The target was a DNA-binding transcriptional regulator of the MarR family. An antibody Fv was modelled against a largely helical site on its surface.

Target sequence: MTSTARSLDATELGAYFALIEASSLLRHAVEQQLGEVAGLSYVQFQLLATLGDAPGGSRRMTDLADGVVYSRSGLTYQAQTLERRGLVTRAPAPDDERSVTVSITDEGRAVLADVLPGHVGVVDDLLLAPLTRQDVETLAEILTRARDHMRRTPPRSAARRRRRAAGPGATT

Starting Fv: VH: EVQLVESGGGLVQPGGSLRLSCAASGFTIKYIVMHWVRQAPGKGLEWVSAILHRGGKTYYADSVKGRFTISRDNSKNTLYLQMNSLRAEDTAVYYCARDVLEVPDFDKGVWGQGTLVTVSS VL: DIQMTQSPSSLSASVGDRVTITCQASQDINVFLNWYQQKPGKAPKLLIYDASNLQTGVPSRFSGSGSGTDFTFTISSLQPEDIATYYCQQGLYWPYTFGQGTKVEIK

Residues are numbered sequentially along each chain; antibody residues carry VH or VL, and all others belong to the target. Initially, the VL loops lay against Tyr77, Gln80 and Arg84, while the VH loops reached Gly35 to Leu40, Arg84, Arg85, and Glu107 to Asp114. All structures and binding outcomes here were computed, not measured. Each variant was compared with the parent sequence, the best design up to that point.

## Variant 1: VH Y31H

VH Y31H, in CDR-H1, ranked better and became the parent sequence. Histidine kept the tyrosine's packing against Ala38, Val111 and Asp114, its hydrogen bond to Asp114 and its backbone hydrogen bond to Arg85, giving up only Ala110. Elsewhere, VH Glu102 gained a hydrogen bond to Tyr77, and VL Trp94 stopped packing against Arg84. A smaller polar ring may have fitted more comfortably beside the acidic Asp114.

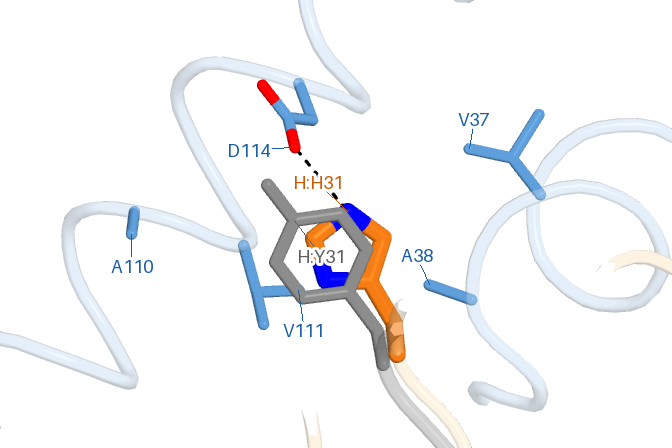
VH Y31H, with the old side chain gray, the new one orange, and target residues including Ala38, Val111 and Asp114 blue. The close-ups each come from a single predicted structure, whose polar contacts are dashed; the discussion ignores those that don't recur across predictions.

## Variant 2: VH P104H + VL N30T

Predicted affinity was far lower with VH P104H + VL N30T. In CDR-L1, threonine lost the hydrogen bond that asparagine had made to Gln80. In CDR-H3, both proline and histidine only grazed the target, but nearby VH Glu102 lost its bond to Tyr77 and VH Phe106 left Gly35. Despite new packing by VH Leu101, removing a rigid proline may have unsettled the loop, though neither mutation was tested alone.

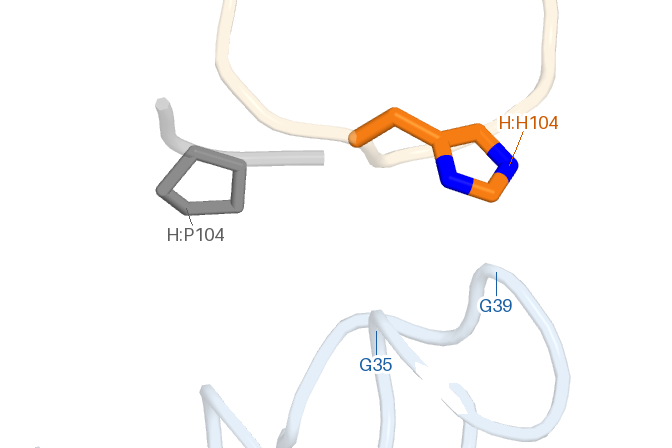
VH P104H near Gly35 and Gly39, with the old binder overlaid on the new pose.

## Variant 3: VH H31Y + V33I

The CDR-H1 pair VH H31Y + V33I ranked worse. The restored tyrosine kept the bonds to Arg85 and Asp114 but packed against Val37 instead of Val111, and VH Glu102 lost its bond to Tyr77. Isoleucine rested on Arg85 as valine had. This agreed with the earlier preference for histidine, although the bulkier isoleucine may also have contributed.

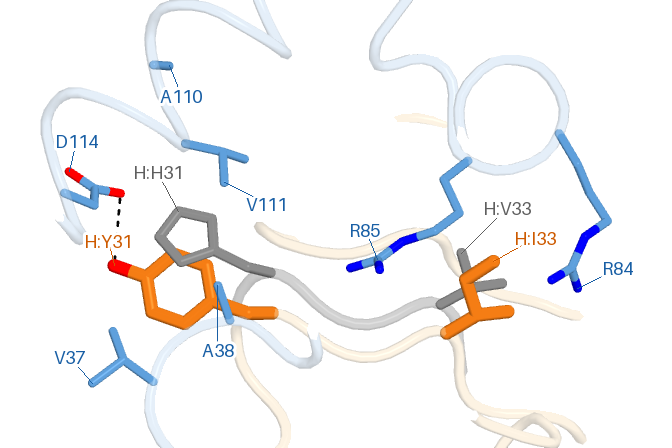
VH H31Y + V33I with Val37, Ala38, Arg85, Val111 and Asp114.

## Variant 4: VH L101I

VH L101I, in CDR-H3, was predicted to be deleterious. Both isomers lay against Gly39, so the contacts did not explain the loss. Isoleucine branches closer to the backbone, which might have suited this loop less well.

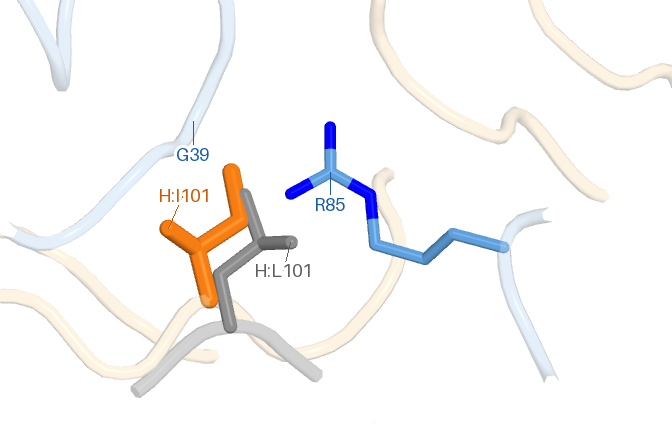
VH L101I beside Gly39 and Arg85.

## Variant 5: VH D105N + VL G91D

VH D105N + VL G91D gave a predicted gain, and both mutations were carried forward. In CDR-L3, VL Asp91 kept glycine's backbone hydrogen bond to Arg84 and added a salt bridge to it. In CDR-H3, VH Asn105 stayed at the fringe near His28, like the aspartate before it. Placing a carboxylate beside the positive arginine was a plausible source of the gain, but the two effects were not separated.

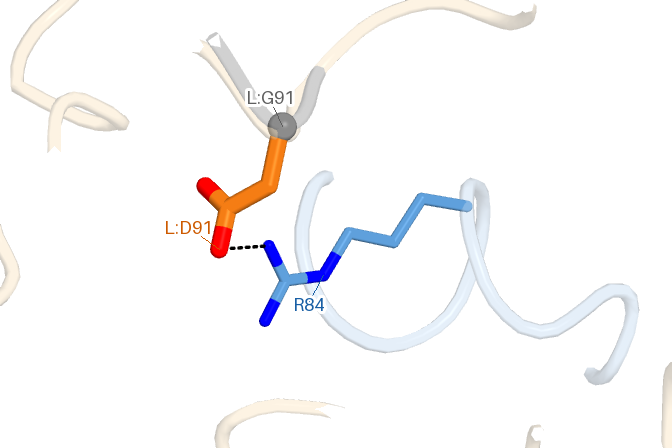
VL G91D beside Arg84.

## Variant 6: VL W94R

VL W94R, in CDR-L3, was predicted to be neutral and was not kept. Arginine made a hydrogen bond to the Arg84 backbone just as tryptophan had, suggesting that the aromatic ring was dispensable. VL Asp91 lost both its salt bridge and its backbone bond to Arg84 without a clear net penalty, a reason for caution in crediting the previous gain to that bridge.

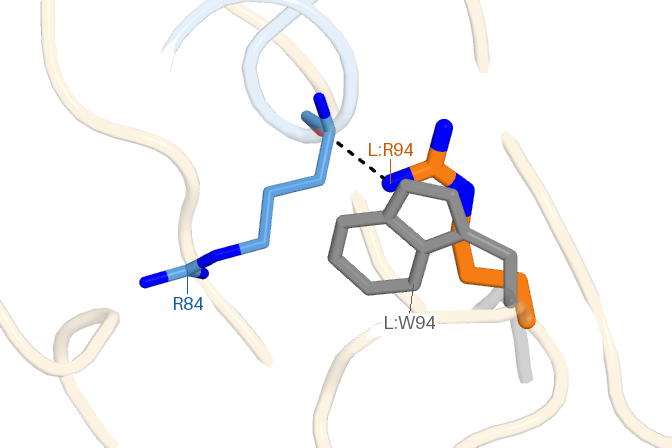
VL W94R beside Arg84.

## Variant 7: VH I32Y + R54G

With VH I32Y + R54G, the Fv was expected to be a weaker binder. In CDR-H1, isoleucine had only brushed Ala38 and Gly39, whereas tyrosine packed against both and formed hydrogen bonds to the Gly35 and Gly39 backbones. In CDR-H2, glycine gave up arginine's packing against Ala110. Either that loss or the cost of accommodating a large ring may have outweighed the new contacts.

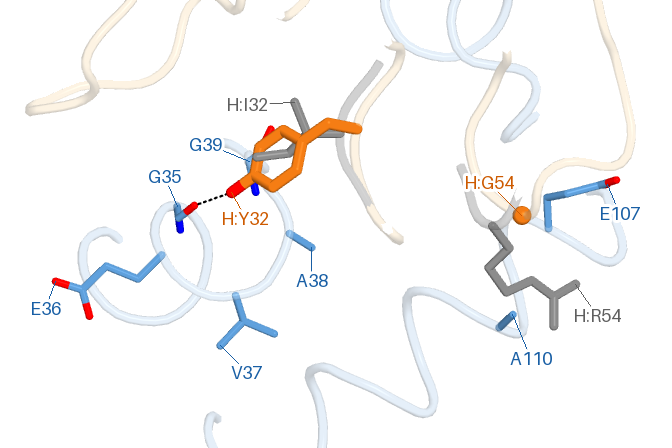
VH I32Y + R54G with Gly35, Ala38, Gly39, Glu107 and Ala110.

## Variant 8: VH L52F + R54E + VL F32L

VH L52F + R54E + VL F32L ranked far worse. In the parent sequence, VH Leu52 and VH Arg54 of CDR-H2 rested on Arg85 and Ala110, respectively, while VL Phe32 of CDR-L1 spanned Tyr77, Gln80, Thr81 and Arg84. The variant could not be placed reliably on the target, so its contacts were unknown. Losing that aromatic ring and bringing an acid near Glu107 were both possible causes.

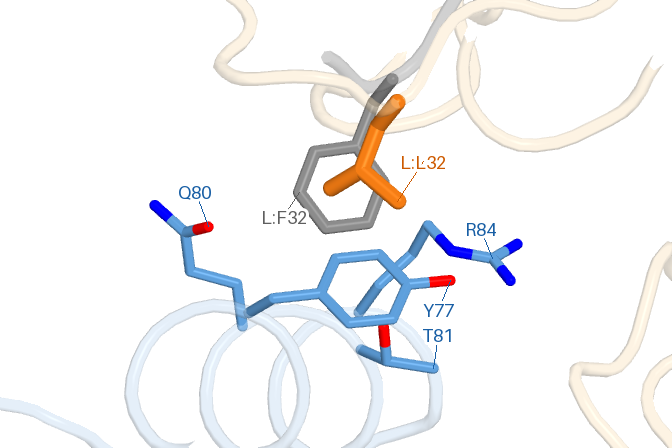
VL F32L with Tyr77, Gln80, Thr81 and Arg84.

## Variant 9: VH E102Q + V103K + VL L92E

A large predicted loss followed VH E102Q + V103K + VL L92E. In CDR-H3, VH Glu102 had lain against Tyr77 and VH Val103 against Gly39 and Leu40, while VL Leu92 of CDR-L3 had met Gln80. No trustworthy arrangement of the new complex emerged. Charged groups are costly to remove from water and may have been poor replacements for hydrophobic packing, but no single mutation could be blamed.

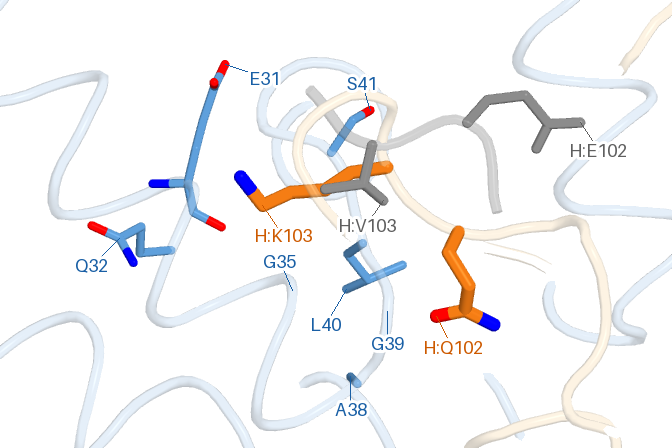
VH E102Q + V103K with target residues including Gly35, Gly39 and Leu40.

## Variant 10: VH T28N + H53G + R54G

Predicted affinity was higher with VH T28N + H53G + R54G, which became the parent sequence. CDR-H2 gave up histidine's packing against Leu87, Glu107 and Val111, its hydrogen bond to Glu107, and arginine's contact with Ala110. In exchange, the backbones of VH Gly54 and VH Gly55 formed hydrogen bonds to Glu107. In CDR-H1, VH Asn28 only skimmed Glu36, as threonine had.

Small, flexible glycines may have let the main chain approach Glu107. VH R54G had also appeared in variant 7 without making these bonds, so its effect probably depended on the accompanying mutations.

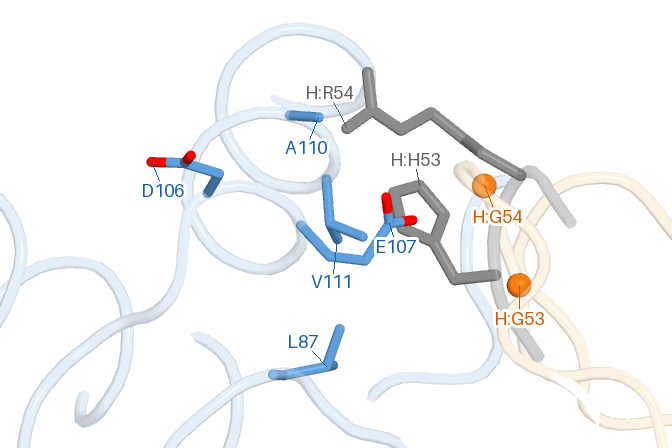
VH H53G + R54G with Leu87, Glu107, Ala110 and Val111.

## Variant 11: VL F32L

On its own, VL F32L was predicted to be strongly deleterious. Leucine kept this CDR-L1 position's contact with Tyr77 but lost those with Gln80, Thr81 and Arg84. Hydrophobicity alone seemed insufficient: the broad, flat ring apparently covered successive helical turns in a way leucine could not. This mutation may therefore also have contributed to the loss in variant 8.

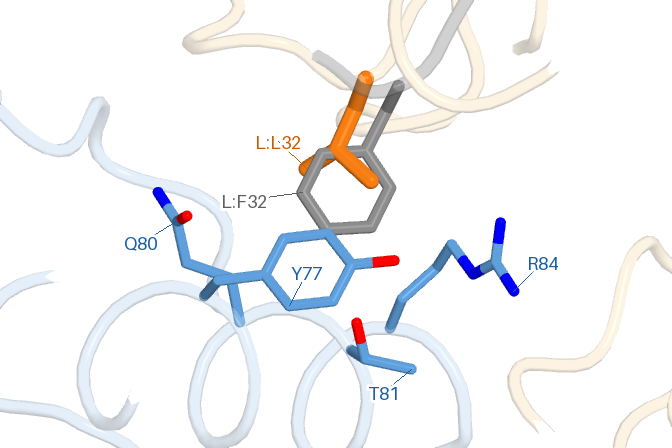
VL F32L beside Tyr77, Gln80, Thr81 and Arg84.

## Variant 12: VH V33W + VL Y96E

VH V33W + VL Y96E ranked far worse. In CDR-H1, tryptophan replaced valine's packing against Arg85 with a hydrogen bond to its backbone. In CDR-L3, tyrosine's light touch on Arg84 gave way to a glutamate with no lasting contact. VH Asn28 and VH His31 gained interactions, but VL Leu92 left Gln80 and VL Trp94 lost its bond to Arg84. The bulky new ring may have shifted the Fv, although the added charge could also have been responsible.

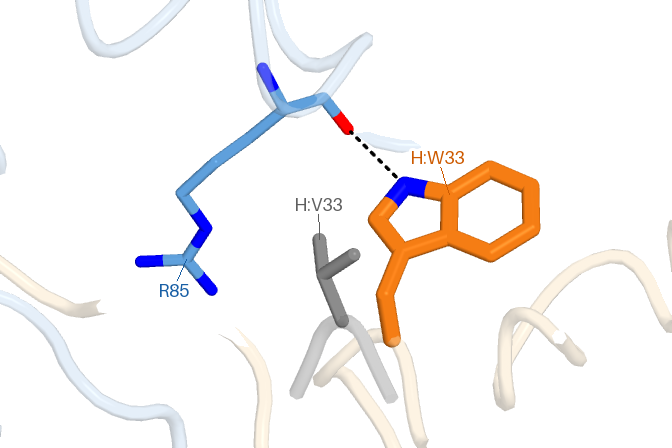
VH V33W beside Arg85.

## Variant 13: VH G53K

VH G53K, in CDR-H2, was expected to give a much weaker binder. Lysine packed against Glu107 and Val111, where glycine had made little contact, and VL Tyr96 gained a hydrogen bond to Arg84. However, VH Gly55 lost its backbone bond to Glu107, and the lysine formed no salt bridge. The loop shape that glycine allowed seemed to matter more than an opposite charge near Glu107.

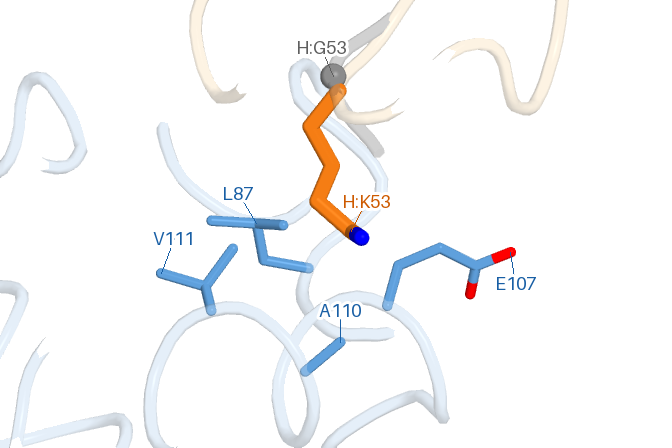
VH G53K with Leu87, Glu107, Ala110 and Val111.

## Variant 14: VH L52P + VL D50E

VH L52P + VL D50E produced a predicted loss. In CDR-H2, proline kept little of leucine's contact with Arg85, and VH Gly55 lost its bond to Glu107, perhaps because the loop was constrained. In CDR-L2, the longer glutamate still lay against Tyr77 but lacked aspartate's hydrogen bond. Either change could have hurt, and a new bond from VL Tyr96 to Arg84 did not compensate.

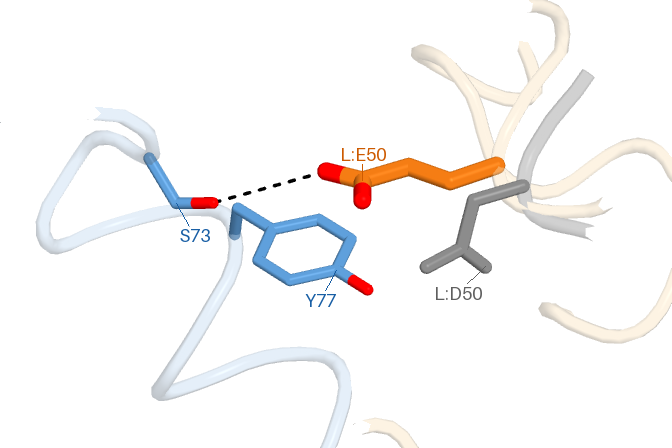
VL D50E beside Ser73 and Tyr77.

## The final design and what the predictions favored

Variant 10 was the best design overall: VH: EVQLVESGGGLVQPGGSLRLSCAASGFNIKHIVMHWVRQAPGKGLEWVSAILGGGGKTYYADSVKGRFTISRDNSKNTLYLQMNSLRAEDTAVYYCARDVLEVPNFDKGVWGQGTLVTVSS VL: DIQMTQSPSSLSASVGDRVTITCQASQDINVFLNWYQQKPGKAPKLLIYDASNLQTGVPSRFSGSGSGTDFTFTISSLQPEDIATYYCQQDLYWPYTFGQGTKVEIK

It carried VH T28N + Y31H + H53G + R54G + D105N and VL G91D, ranked far better than the starting Fv, and had a confidently predicted interface.

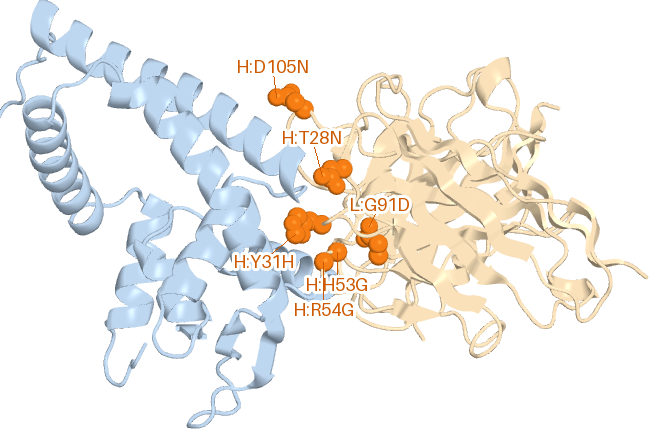
The final complex, with the target pale blue, the Fv pale orange, and side chains that differ from the start as orange spheres.

Along the helix from Tyr77 to Arg85, the predictions favored an aromatic ring at VL Phe32, flanked by hydrogen bonds from the short side chains of VL Asn30 and VL Asp50. Arg84 was met by the acids VH Asp99 and VL Asp91, and Arg85 by the aliphatic VH Val33, VH Leu52 and VH Leu101. VL position 94 accepted tryptophan or arginine as a hydrogen bond donor.

Elsewhere, they favored the compact polar ring of VH His31 at Asp114, alongside a salt bridge from VH Lys30, and a glycine-rich CDR-H2 offering its backbone to Glu107. Hydrophobic VH Val103 and VH Phe106 covered Gly35, Gly39 and Leu40.

The clearest changes to avoid were leucine at VL 32, lysine at VH 53 and, less severely, isoleucine at VH 101. Combined mutations also cautioned against extra bulk near Arg85, charges at hydrophobic packing positions and removal of VH Pro104. Added contacts alone did not ensure higher predicted affinity.